# Fitting a minibinder to a cytochrome c domain

The surface covered by this binder is mostly loop, with exposed backbone and nonpolar side chains bordered by stretches of helix. It belongs to a bacterial cytochrome c domain-containing protein, which the 63-residue minibinder meets chiefly with helices 3 and 4.

Target: MKQLVASLLFCWAVPAAVQAQTAPALKSGEQVYRETCIACHGPGANSGLANVPRVGDKKAWGKLIAEGQHVPTAHGWVGVRAMPPKGGRTDLSLEEFARAVAWMARASGGNWKDPDARMLERIRGEEAKRIEQLKKAPVKG

Starting binder: SKEEVEALFDRPEVKKIAEDPKLRKIVERHKRAAFEGPNPEIGMRSFKDFLKEYREKQKKAQQ

Structure prediction before any mutation:
Amino acid sequence: MKQLVASLLFCWAVPAAVQAQTAPALKSGEQVYRETCIACHGPGANSGLANVPRVGDKKAWGKLIAEGQHVPTAHGWVGVRAMPPKGGRTDLSLEEFARAVAWMARASGGNWKDPDARMLERIRGEEAKRIEQLKKAPVKG
Amino acid sequence: SKEEVEALFDRPEVKKIAEDPKLRKIVERHKRAAFEGPNPEIGMRSFKDFLKEYREKQKKAQQ
């Protein structure tokens, strides 16, 4: 009778399940595209600009694909011409951003896979190189 | 600096562009990237390039 109360004090498993609440899973490339990139890169997007590479435009994407996956991924991540750094999504991880780039390339005639650790490392290397290049180039207002 | 970011986005031209809801979202993305990013000057460069391309497109949109 009195021993049943002591057994209820062993509810530690429930708090551990609460503590096991993990960070949200990384977004897929398609999800990131649909949430963000489509506004400018979608086939029917109206970005106010003339020269945005559109999903499905194999001519425009063919040039990007030829540079190698790490190059255009890093340049969009840092910021390139009228494209804001990270596409303006400061809450994305590099992996999530790179998944979106890979997805858009696949939809546009390419074969880029979601980045593995080696590809992410290559992207980080190109990122550092581009930041240094932009710091040396004067900005004109 | 964040002061320079704010000044760039307070220009009357930018306020006028942001009157269009679609373009306002794009302007907001640029501002967030420049203001919150580790390299504000790179973010401002991208937005200045956006303004340049926008102006060029507006000039070519003749009737």

All structures and outcomes here are computed predictions, and none comes from an experiment. Each design modifies the incumbent, the best binder so far, and is compared with it. Residues are the binder's unless marked as the target's.

## Along helix 4

Problem: Lys57 rests against target Gly48 and Leu49. What does changing Lys57 to Asn do?

Solution: The design is predicted to bind better and becomes the incumbent. Asn57 still touches target Leu49 and hydrogen-bonds to the backbone of target Gly48. A short polar group probably suits this exposed loop.

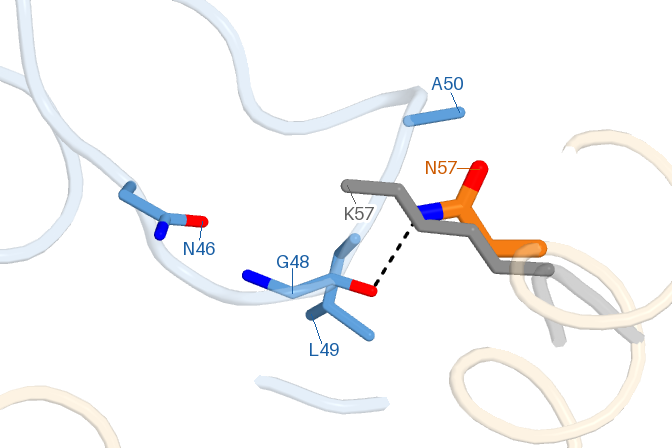
Lys57 to Asn beside target Gly48 and Leu49, with the old side chain gray, the new one orange and the target blue. Dashes in these pictures mark polar contacts in a single prediction; the discussion ignores those that don't recur across predictions.

Problem: Arg45 touches target Leu134 and hydrogen-bonds to the backbone of target Ala137, while Phe50 lies on target Leu49 and Ala82. How do Arg45 to Leu and Phe50 to Leu fare together?

Solution: The pair is predicted to be severely damaging and is dropped. No reliable bound arrangement emerges. Losing arginine's hydrogen bond, the broad aromatic ring, or both could be responsible.

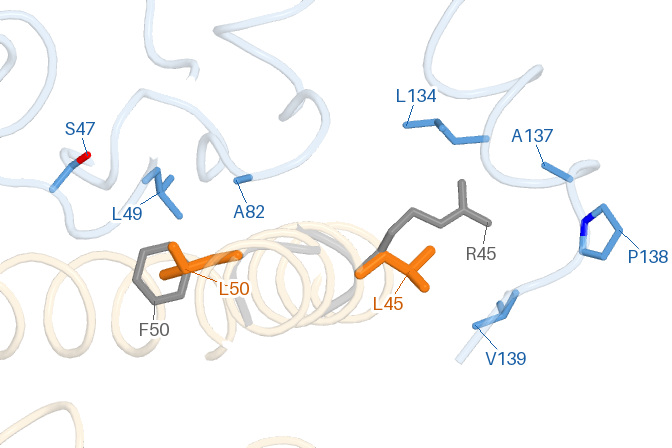
Arg45 to Leu and Phe50 to Leu, laid onto the earlier pose, near target Leu49, Ala82, Leu134 and Ala137.

Problem: Asn57 bonds to the backbone of target Gly48 and touches target Leu49. What follows from Asn57 to Thr?

Solution: The change is predicted to be tolerated, without gain, so Asn57 stays. Threonine touches both residues and bonds to the backbone of target Ala50, apparently trading one hydrogen bond for another.

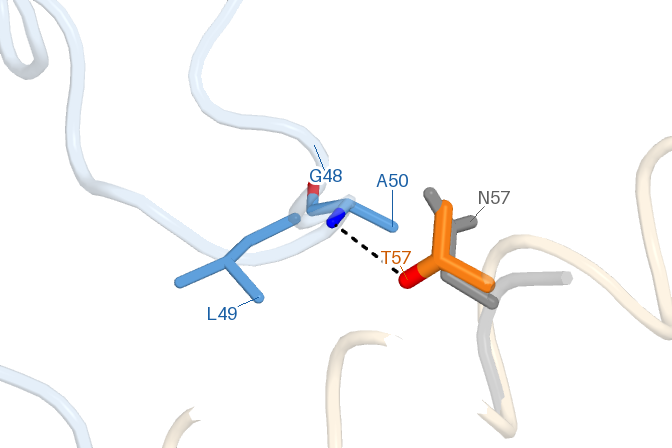
Asn57 to Thr beside target Gly48, Leu49 and Ala50.

## The middle of helices 3 and 4

Problem: Arg29 lies against target Thr36 and bonds to its backbone, while Gly43 grazes target Pro85. What comes of Arg29 to Gln with Gly43 to Leu?

Solution: This design is predicted to bind far worse and is discarded. Its placement on the target is uncertain. Leucine may not fit where glycine sat, but neither change is tested alone.

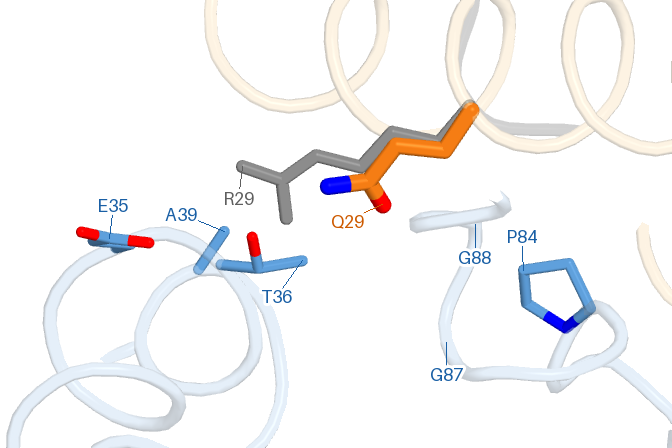
Arg29 to Gln near target Thr36 and Ala39.

Problem: Arg29 bonds to the backbone of target Thr36, and Ser46 to that of target Arg81 and Met83. How does the binder respond to Arg29 to Met with Ser46 to Thr?

Solution: Together they are predicted to be advantageous, and both are kept. Met29 makes only glancing contacts, while Thr46 nestles against target Gly79, Val80, Arg81, Met83, Pro84 and Pro85. Threonine's extra methyl may fill a small hollow in this loop, though the credit belongs to the pair.

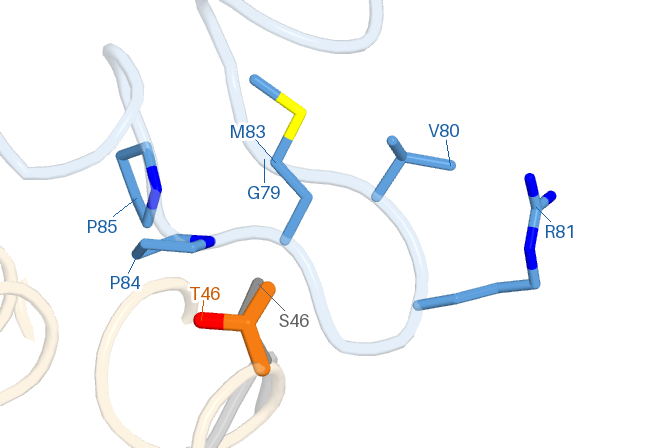
Ser46 to Thr among target Gly79, Arg81, Met83, Pro84 and Pro85.

Problem: Thr46 sits in the target loop running from Gly79 to Pro85. What is the effect of Thr46 to Glu?

Solution: Much worse binding is predicted, so Thr46 remains. Glutamate bonds to the backbone of target Arg81 and Ala82 but leaves both prolines. Enclosing a longer, charged side chain probably costs more than those bonds repay.

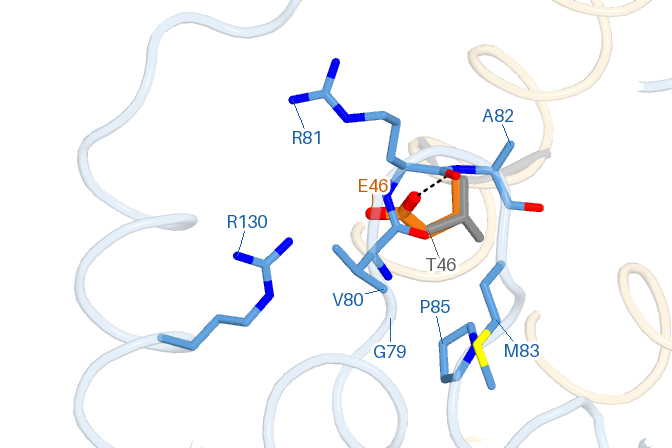
Thr46 to Glu near target Arg81, Ala82 and Met83.

## The target loops around Ser47 and Ala82

Problem: Leu23, on helix 3, leans on target Ser47. Does Leu23 to Gln matter?

Solution: It is predicted to be neutral, and the incumbent stands. Gln23 keeps that contact, suggesting that a nonpolar group is optional here. Elsewhere, Arg32 loses a salt bridge to target Asp91.

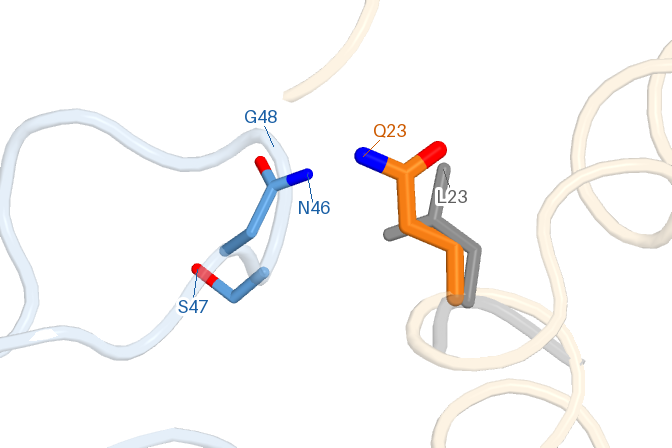
Leu23 to Gln beside target Asn46, Ser47 and Gly48.

Problem: Met29 brushes target Thr36 and its surroundings, and Phe50 covers target Leu49 and Ala82. What happens with Met29 to Tyr and Phe50 to Thr?

Solution: The combination is predicted to be very damaging and is set aside. Tyr29 meets target Thr36, and Thr50 keeps both partners, adding a bond to the backbone of target Ala82. However, Asn57 loses its hold on target Gly48 and Leu49, and Thr46 leaves target Pro85. Either change might unsettle those contacts.

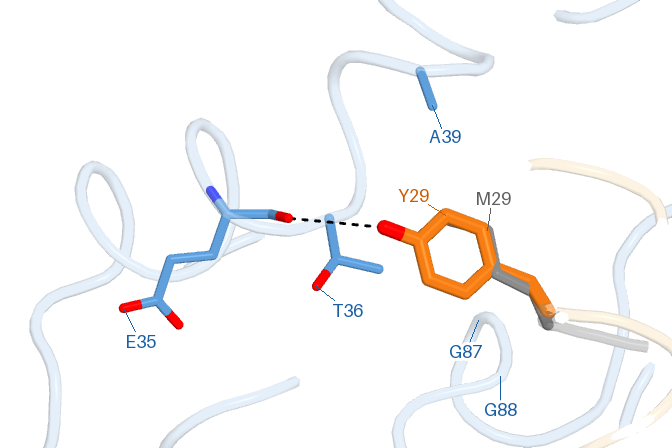
Met29 to Tyr near target Thr36 and Ala39.

Problem: Thr46 contacts the target loop around Met83, and Tyr54, further along helix 4, touches target Gly48. What results from Thr46 to Leu with Tyr54 to Leu?

Solution: The design is predicted to bind far worse, and neither change survives. The binder shifts: Leu46 touches target Gly79, Pro85 and Leu134, Leu54 has no lasting partner, and Leu23 and Ile26 leave target Ser47. Crowding at 46 or the missing ring at 54 could explain this.

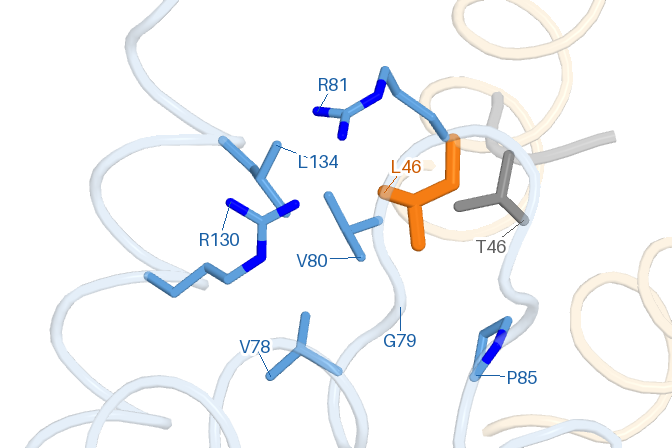
Thr46 to Leu near target Gly79, Pro85 and Leu134.

## The rim and beyond

Problem: Asn39, in the loop before helix 4, skims target Ile131 and Lys135. How does Asn39 to Arg compare?

Solution: Predicted binding is about the same, so Asn39 stays. Arginine settles against target Ile131, a contact perhaps too exposed to contribute much.

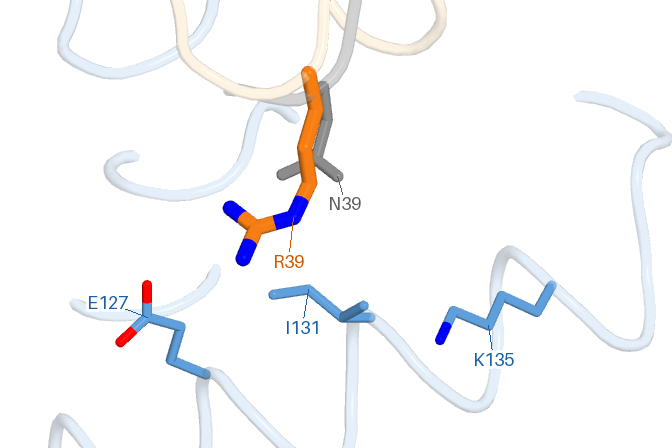
Asn39 to Arg near target Glu127, Ile131 and Lys135.

Problem: Lys22, on helix 3, has no persistent target contact. What does Lys22 to Asp bring?

Solution: This change is predicted to be advantageous and joins the incumbent. Asp22 touches and hydrogen-bonds to target Asn46, and Asp20 now bonds there too, although Arg32 loses its salt bridge to target Asp91. Carboxylates accept hydrogen bonds from an asparagine amide, which plausibly explains the gain.

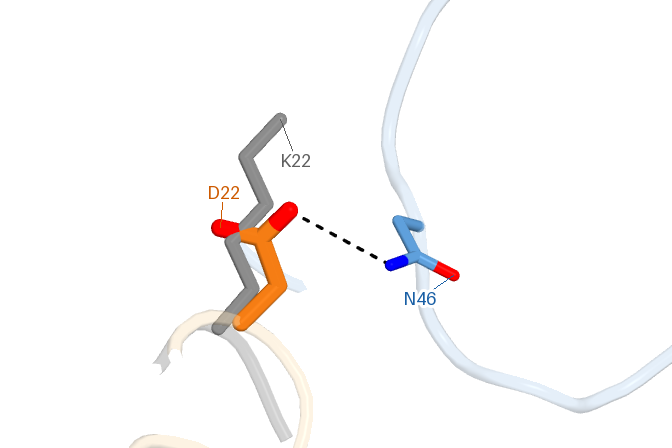
Lys22 to Asp beside target Asn46.

Problem: Leu23 now touches both target Asn46 and Ser47. How does Leu23 to Gln behave next to Asp22?

Solution: Again it is predicted to be tolerated without benefit, and Leu23 is retained. Gln23 bonds to target Asn46 and still meets target Ser47. The new bond may merely replace one with water.

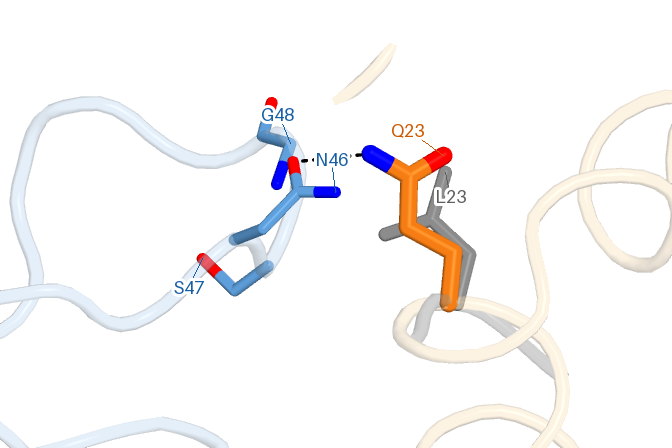
Leu23 to Gln near target Asn46 and Ser47.

Problem: Neither Ser1, at the chain's tip, nor Val5, in helix 1, has a regular target partner. What do Ser1 to Gly and Val5 to Ala do?

Solution: The design is predicted to bind better, and both changes carry forward. Neither new residue engages the target. Pro38 gains contact with target Lys86, and Glu36 no longer presses against target Thr90, but the contacts do not explain the improvement.

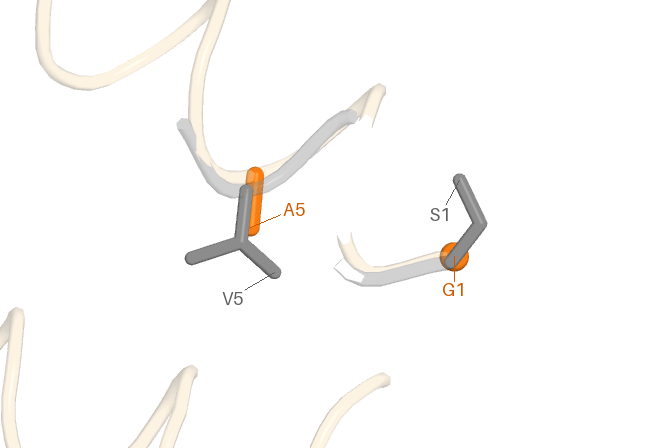
Ser1 to Gly and Val5 to Ala, with no target residue close enough to draw.

## Around target Thr36 and Pro84

Problem: Met29 rests on target Thr36, and Thr46 on target Gly79, Arg81, Met83, Pro84 and Pro85. How do Met29 to Gln and Thr46 to Asn perform?

Solution: They are predicted to be damaging, leaving the incumbent in place. Gln29 bonds to the backbone of target Thr36, and the binder's Asn46 to that of target Arg81, but it misses target Pro85. Close fit may matter more here than added hydrogen bonds.

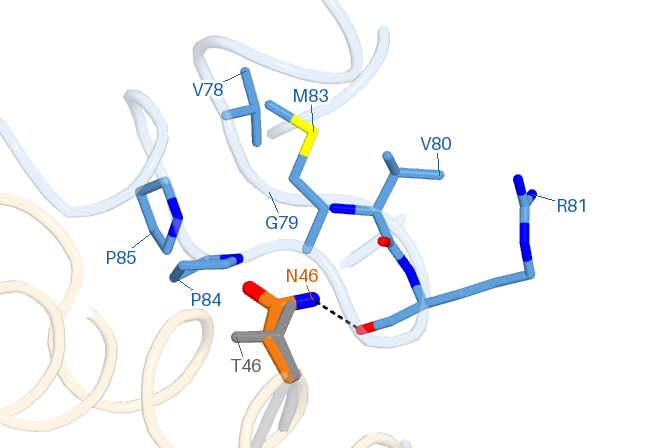
Thr46 to Asn near target Gly79, Arg81, Met83 and Pro84.

Problem: Met29 touches target Thr36, while His30 lies on target Pro84 and bonds to the backbone of target Ala82. What about Met29 to Tyr with His30 to Ala?

Solution: Worse binding is predicted, and the pair is dropped. Tyr29 still meets target Thr36, but Ala30 loses the bond and scarcely reaches target Pro84, and Thr46 leaves target Pro85. Removing histidine is a plausible cause, though tyrosine may contribute.

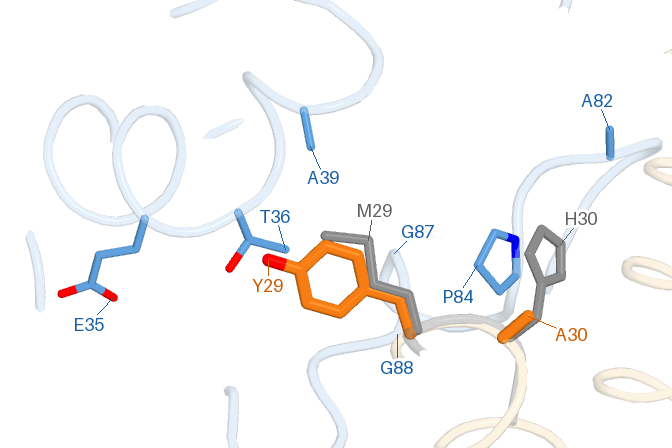
Met29 to Tyr and His30 to Ala near target Thr36, Ala82 and Pro84.

Problem: With Met29 on target Thr36 and Thr46 in the target loop around Met83, what follows from Met29 to Arg and Thr46 to Ser?

Solution: Restoring these starting residues is predicted to be damaging, so the incumbent holds. Arg29 regains its backbone bond to target Thr36, but Ser46 only grazes the loop. This fits a role for threonine's methyl, again without isolating it.

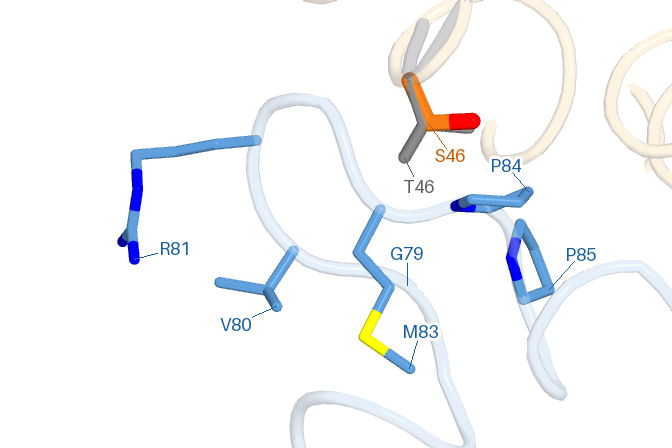
Thr46 to Ser near target Arg81, Met83, Pro84 and Pro85.

## The whole interface

The best design, predicted to bind far better than the start, combines Ser1 to Gly, Val5 to Ala, Lys22 to Asp, Arg29 to Met, Ser46 to Thr and Lys57 to Asn.

Final binder: GKEEAEALFDRPEVKKIAEDPDLRKIVEMHKRAAFEGPNPEIGMRTFKDFLKEYRENQKKAQQ

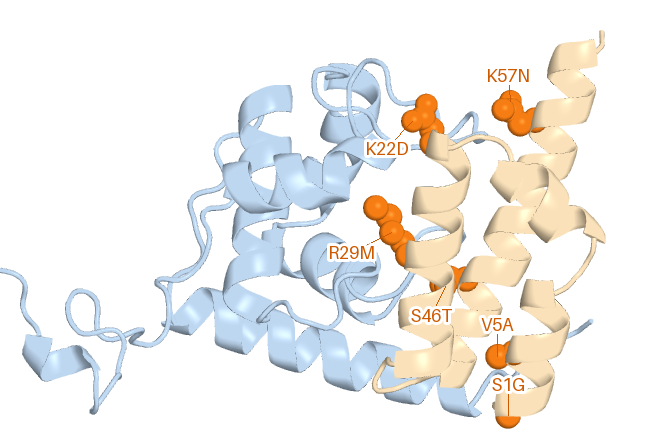
The final complex, with the target pale blue, the binder pale orange and side chains that differ from the start as orange spheres.

The predictions favor a compact, uncharged threonine at binder position 46, fitted into the target loop from Gly79 to Pro85, together with methionine at 29. At the edges they favor short hydrogen-bonding side chains: aspartate at 22 for target Asn46, and asparagine or threonine at 57 for the backbone around target Leu49. Position 23 accepts leucine or glutamine, and 39 asparagine or arginine.

Keeping His30, Gly43, Arg45 and the aromatic Phe50 and Tyr54 looks prudent, although each is replaced only alongside another change. The predictions disfavor glutamate at 46 and, less certainly, leucine or asparagine there. On this surface, avoid giving up a snug fit merely to add a hydrogen bond.